# Changing a nanobody against a Paracoccaceae RNA-binding protein

The target is an RNA-binding protein from Paracoccaceae, or possibly one domain of it: MAETPEPQALRLDKWLFHIRAFKTRGLAAARIEGGGVRVNGQPVRKPGRSIRPGDQITLSAKGQLRALRVIGLGVRRGPASEAQALYEDLDEG

The starting binder is a 115-residue nanobody: QLQLVESGGGLVQAGGSMRLSCAASRNTGGSDVGWHRQAPGKQRELVAKILLFIPDYADSVKGRFTISRDNTKNTVYLQMNSLKVEDTAVYYCAAFSARESATYWGQGTQVTVSS

In silico complex, binder last:
Amino acid sequence: MAETPEPQALRLDKWLFHIRAFKTRGLAAARIEGGGVRVNGQPVRKPGRSIRPGDQITLSAKGQLRALRVIGLGVRRGPASEAQALYEDLDEG
Amino acid sequence: QLQLVESGGGLVQAGGSMRLSCAASRNTGGSDVGWHRQAPGKQRELVAKILLFIPDYADSVKGRFTISRDNTKNTVYLQMNSLKVEDTAVYYCAAFSARESATYWGQGTQVTVSS
């Protein structure tokens, strides 16, 4: 099989959609624009911000804060089990 | 090993409300956590689940039940409103961890809705 290169980076709004943090990509974009997301500690308001495996995403929504490490970028929004494989929850023991 | 303990079940009149709690022995924030129920003579069915911030509901409970999560208490809640006799069942908390390739179940809590 020919090697299919995984993308080196993905838009933040699309990644948040892939991991099922938001129901739609538009909702993810709105949360980013509203100031609810940090990448490697820096506030990010551009939904098209590129992220890569190894980045830390801090996400606030619905009164809850989560710190996630990007494990994979994904090729689609899949089921919950596929989504879970794309991140590591840094607060999970 | 992850342990889940349900509480809050009991007897309630139709039209009433009840809140179930599922306390986890550790943080499950990255896990898909939910409630299933099993009525006498029926198969266990998914009621509601939540991954990160997104709930998903069985059609039979949409608009009446609300799942929520408080990671500071390692607890997932199921608020059940407008209860019907058909909601009578043992309710089980379950958490699926893709990292561990495992599903963890609580012991169940009985909910009985009387007419």

The site combines nonpolar target residues (I19, A21, F22, L59, A61 and Y87) with a helical stretch from A80 to A85. The target also presents basic R20, K23, K62 and R66, and acidic D89, D91 and E92.

All structures and binding effects here are computed, not measured. Numbering runs sequentially along each chain and follows no antibody scheme. Each mutant is made from, and compared with, the parent sequence, meaning the best design so far. Changes always refer to the binder, whose binding loops are CDR1, CDR2 and CDR3.

## L51D

Q: After L51D, does binding to the target go down?

A: Yes, it is predicted to go down. In CDR2, L51 rests against target R20, A80 and Q84, while the aspartate mutant cannot be placed reliably. The nearby arginine apparently does not compensate for trading a nonpolar side chain for a short, charged one.

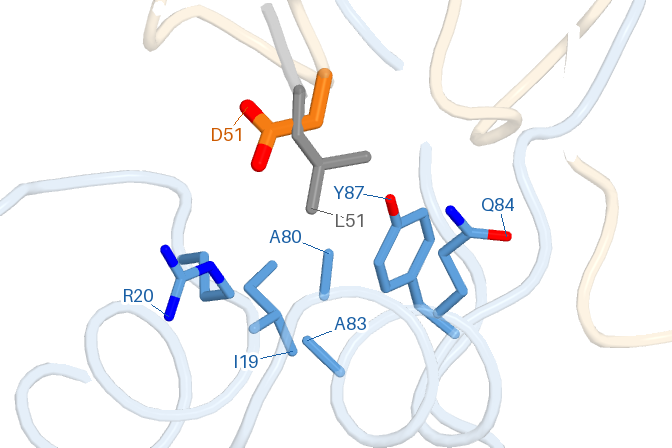
L51D near target R20, A80 and Q84, with the old side chain gray, the new one orange and target residues blue. These views use one predicted model apiece and draw its polar contacts as dashes; only those that persist from model to model count as bonds in the text.

## L51H and I54G

Q: Do L51H and I54G weaken or strengthen the binder's grip?

A: They greatly weaken the predicted grip. Besides replacing L51, the pair removes the I54 side chain, which lies along target R20, A21, F22 and K23. No dependable pose emerges. Lost nonpolar packing is a plausible cause, though neither change is tested alone.

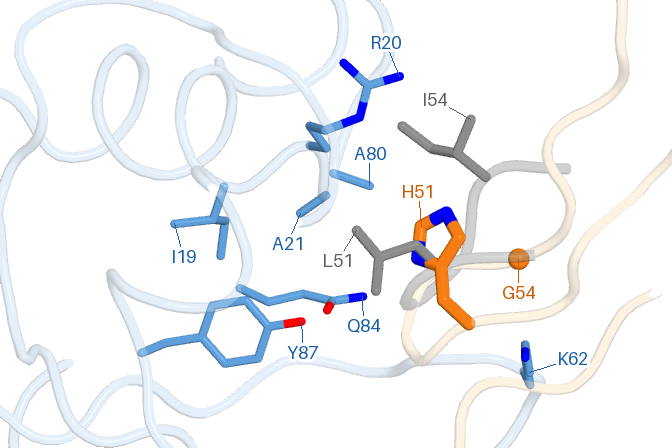
L51H and I54G with target R20, A21, A80 and Q84.

## L52E and F53D

Q: Is the binder worse than the parent sequence after L52E and F53D?

A: Yes, it is predicted to bind far worse. Binder L52 sits against target I19, A21 and Y87. Binder F53 meets target L59, A61 and R66 and has a backbone hydrogen bond to K62. The mutant's position is uncertain, probably because carboxylates are costly to bury against these largely nonpolar surfaces.

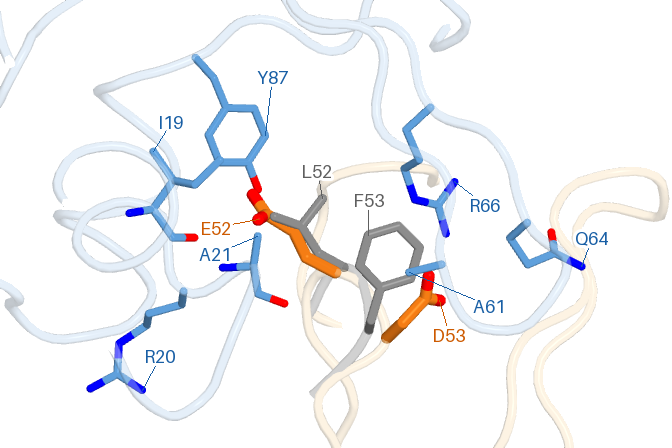
L52E and F53D laid onto the parent's pose, with target I19, A21, A61, R66 and Y87.

## N27K and L52Y

Q: N27K with L52Y: keep or toss?

A: Toss; predicted binding worsens sharply. In CDR1, N27 touches target D91 and E92, seemingly good partners for lysine, yet the mutant has no convincing placement. Tyrosine may be too bulky for the space binder L52 fills, but either change could be responsible.

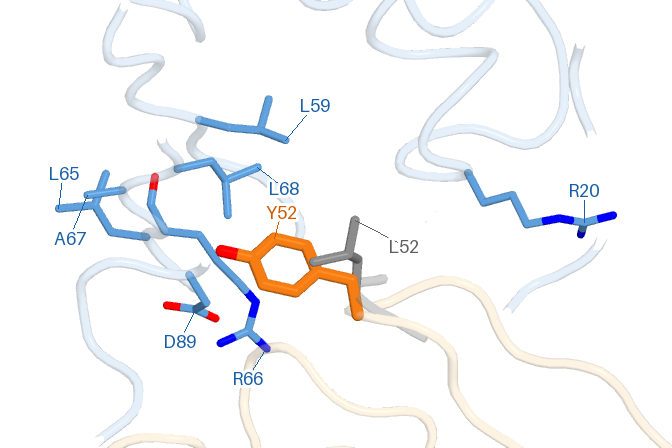
L52Y laid onto the parent's pose, with target R20, L59, R66 and D89.

## L52D and F96V

Q: Do L52D and F96V do anything to binding at all?

A: Yes, they are predicted to weaken it greatly. Binder position 52 turns acidic beside target I19, A21 and Y87, while CDR3 loses the ring that leans on target S81. Both could cost packing, though the new contacts cannot be modelled with confidence.

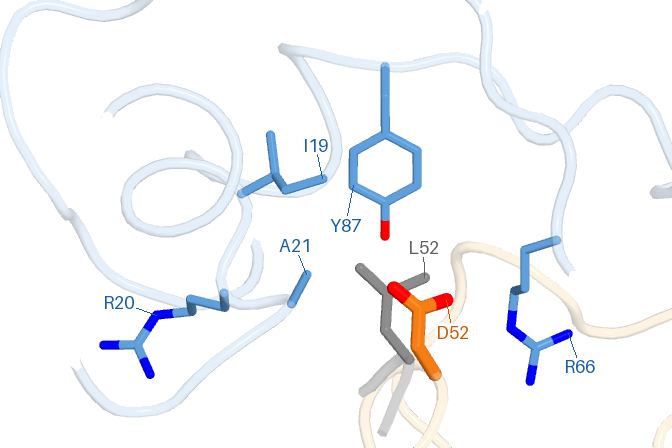
L52D laid onto the parent's pose, with target I19, A21 and Y87.

## T28Y

Q: Does T28Y strengthen or weaken the complex?

A: It weakens the modelled complex. T28 in CDR1 only grazes target E92, and the tyrosine mutant has no trustworthy pose. The contacts do not explain this loss.

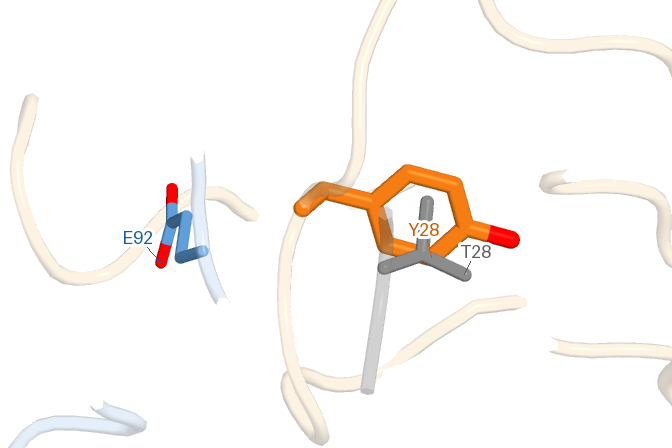
T28Y beside target E92.

## G30H and F53Y

Q: After G30H and F53Y, does binding go down?

A: Yes, predicted binding falls steeply. G30 in CDR1 makes backbone hydrogen bonds to target Y87 and D89, and the mutant cannot be positioned reliably. Histidine might crowd that close approach, or the hydroxyl added at binder position 53 might suit target L59 and A61 poorly.

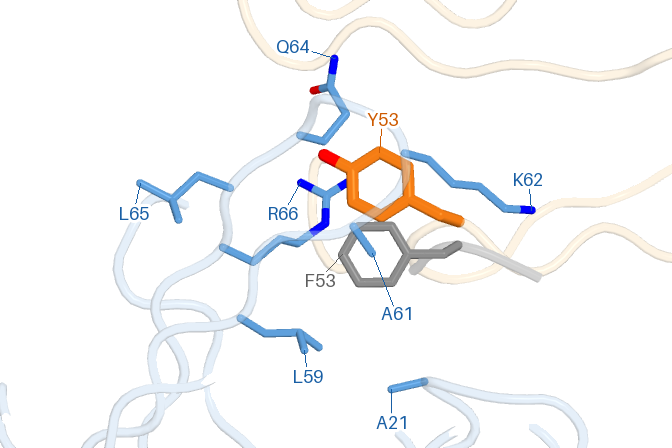
F53Y laid onto the parent's pose, with target L59, A61, K62 and R66.

## D32S and I54V

Q: Do D32S and I54V weaken or strengthen the grip on the target?

A: They strengthen the predicted grip, and this mutant becomes the parent sequence. In CDR1, D32 skims target A80 and Q84, whereas S32 skims only Q84. Binder V54 keeps target F22 and K23 but gives up R20 and A21, and binder A98 loses its backbone hydrogen bond to target Q84. These thinner contacts do not account for the gain.

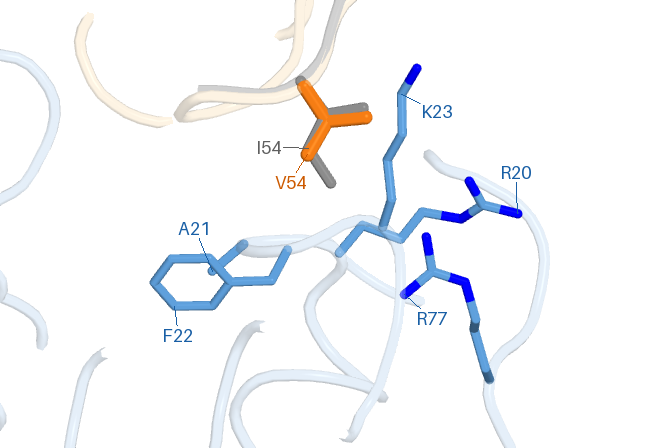
I54V with target R20, A21, F22 and K23.

## S31L and A98Y

Q: Is the binder worse than the parent sequence after S31L and A98Y?

A: No, it is predicted to bind better, and both changes carry forward. In CDR3, A98 touches only target Q84, but Y98 spreads across S81, Q84 and A85 and makes a backbone hydrogen bond to Q84. In CDR1, L31 gives up serine's hydrogen bond to target E92 and merely brushes Q84 and E92.

Elsewhere, binder R99 gains hydrogen bonds to the backbone of target Q84 and A85, binder D56 gains a salt bridge with target R20, and binder L51 leaves target Q84. Fuller coverage of the helix may explain the gain, though neither change is isolated.

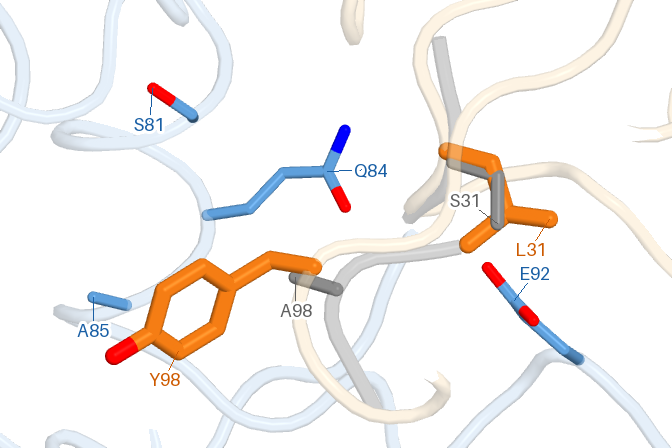
A98Y and S31L with target S81, Q84, A85 and E92.

## G29I

Q: G29I: keep or toss, as far as binding goes?

A: Toss; computed binding is far worse. G29 in CDR1 has a backbone hydrogen bond to target E92, and the isoleucine mutant finds no clear pose. The loop may need glycine's small size or its unusual backbone freedom.

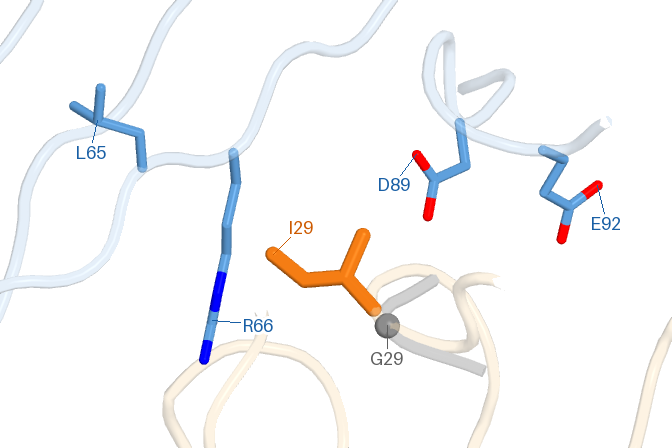
G29I with target L65, R66, D89 and E92.

## G29S and V54K

Q: Do G29S and V54K affect binding at all?

A: Yes, they weaken predicted binding severely, leaving the mutant's placement unresolved. Even serine may disturb the loop near target E92. Alternatively, lysine at binder position 54 may spoil the packing against target F22 and repel target K23.

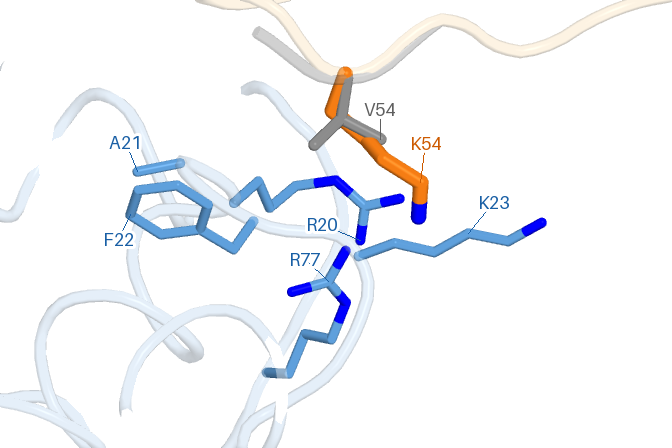
V54K laid onto the parent's pose, with target R20, F22, K23 and R77.

## S32E

Q: Does S32E strengthen or weaken the complex?

A: It strengthens the modelled complex and joins the parent sequence. Binder S32 hardly reaches target A80 and Q84, whereas E32 settles against A80. The longer side chain probably supplies useful packing, and the gain comes despite losing the salt bridge from binder D56 to target R20.

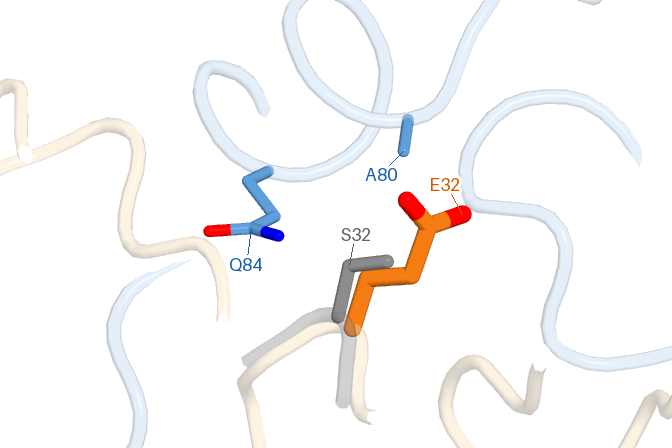
S32E with target A80 and Q84.

## L31Y and F96R

Q: After L31Y and F96R, does binding go down?

A: Yes, it is predicted to drop a long way. Binder F96 covers target S81 and Q84 with a backbone hydrogen bond to Q84, but R96 scarcely meets Q84. Binder position 31 trades a faint touch on target Q84 for packing against E92.

Binder F53 gains contact with target R66. However, binder E32 leaves target A80, and backbone hydrogen bonds vanish from binder G30 to target Y87 and from framework N71 to target Q64. Together the changes appear to unsettle much of the interface.

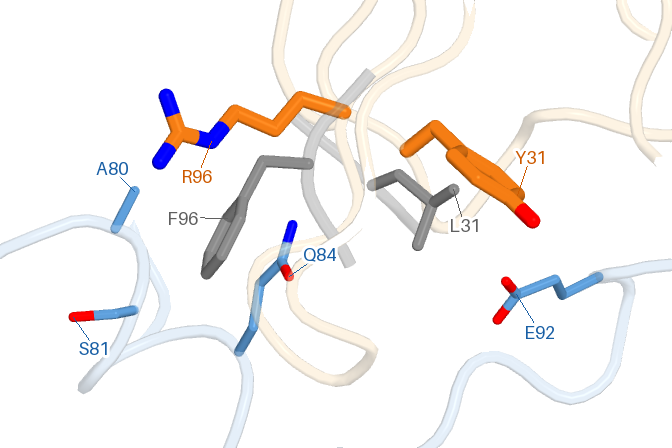
F96R and L31Y with target A80, S81, Q84 and E92.

## Y98L

Q: Does Y98L weaken or strengthen the binder's grip?

A: It weakens the predicted grip. Leucine retains tyrosine's contacts with target S81, Q84 and A85, including the backbone hydrogen bond, while binder R99 loses its bond to the backbone of target A85. A purely nonpolar side chain may suit this partly polar surface less well.

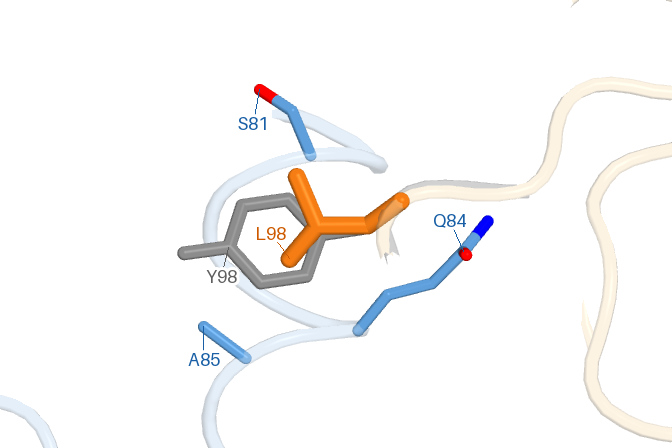
Y98L with target S81, Q84 and A85.

## G30I

Q: Is the binder worse than the parent sequence after G30I?

A: Yes, it is expected to bind far worse, and no reliable complex is modelled. A branched side chain probably obstructs the close approach that lets binder G30 form backbone hydrogen bonds with target Y87 and D89.

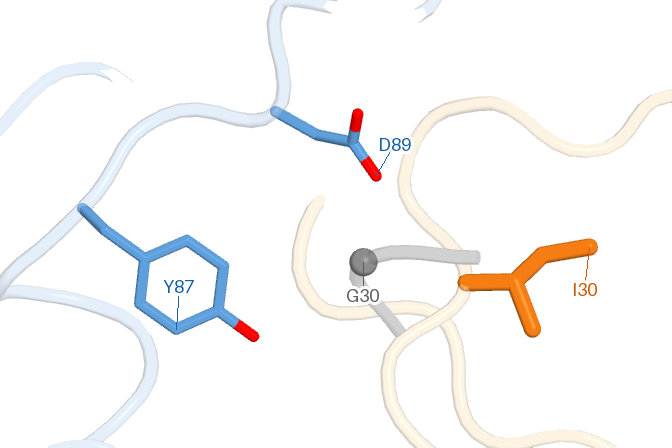
G30I with target Y87 and D89.

## Y98Q

Q: Y98Q: keep or toss?

A: Either; predicted binding is about the same, so the parent sequence retains Y98. Glutamine holds target S81 and Q84 and the backbone hydrogen bond, but no longer covers A85. Binder R99 again loses its bond to target A85, so that loss alone is unlikely to explain Y98L. A polar tip, shared by glutamine and tyrosine, may matter more.

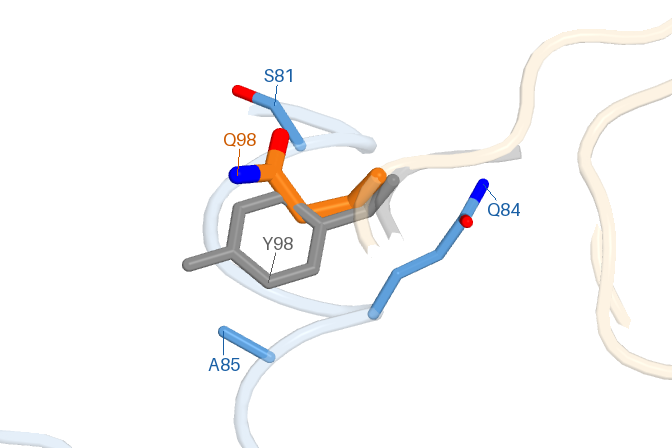
Y98Q with target S81, Q84 and A85.

## V54I and Y98S

Q: Do V54I and Y98S strengthen or weaken the complex?

A: They weaken the modelled complex. Binder I54 regains target R20 and A21 alongside F22 and K23. Binder S98 keeps its contacts with target S81 and Q84 and adds a hydrogen bond to the S81 backbone, but loses A85. Binder F96 stops packing against target Q84, and binder R99 loses its bonds to target Q84 and A85. Serine may be too small to support CDR3, although V54I could contribute.

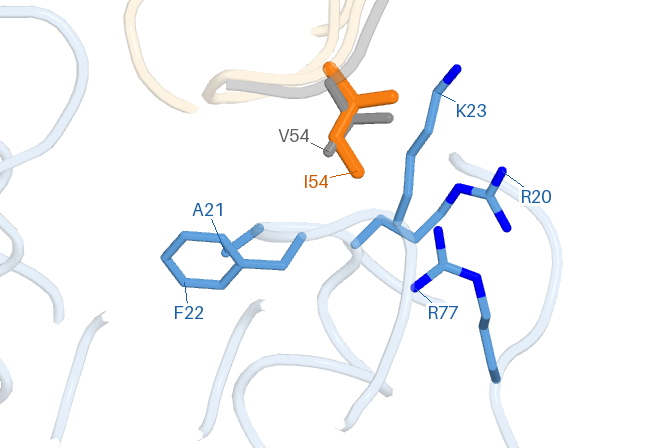
V54I with target R20, A21, F22 and K23.

## What this target wants from a binder

The best design carries S31L, D32E (by way of serine), I54V and A98Y. It is predicted to bind far better than the start, with a confidently modelled interface.

Its sequence is: QLQLVESGGGLVQAGGSMRLSCAASRNTGGLEVGWHRQAPGKQRELVAKILLFVPDYADSVKGRFTISRDNTKNTVYLQMNSLKVEDTAVYYCAAFSYRESATYWGQGTQVTVSS

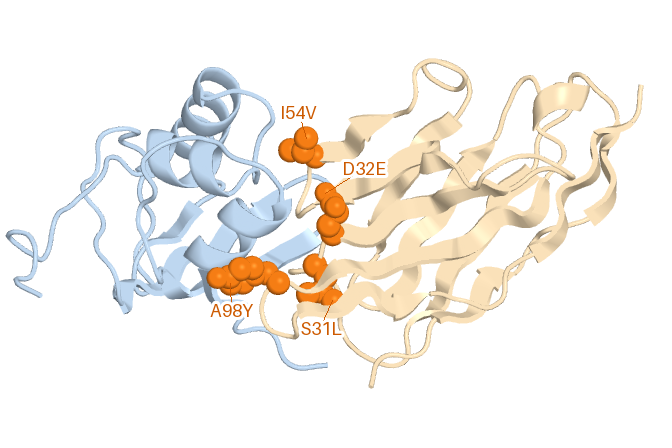
The whole final complex, with the target pale blue, the binder pale orange and side chains that differ from the start as orange spheres.

The predictions favor a nonpolar CDR2. Binder L51 meets target R20 and A80, L52 meets target I19, A21 and Y87, F53 meets target L59 and A61, and V54 meets target F22 and K23. Every mutant that puts a charge at these positions fares worse, though most carry a second change.

In CDR1 they favor glycine at 29 and 30, with G30 bonded to target Y87 and D89, and glutamate at 32 reaching target A80. Hydrogen bonds from binder N27 to target R66 and from binder N71 to target Q64 add polar contacts.

Against the target helix, they favor binder F96, a sizeable polar-tipped residue such as tyrosine or glutamine at 98, and R99 bonded to the backbone of target Q84, A85 and Y87. They argue against replacing either CDR1 glycine, and against tyrosine at 28 or leucine at 98. On the evidence of paired changes only, they also disfavor tyrosine at 31, 52 or 53, valine or arginine at 96, and serine at 98.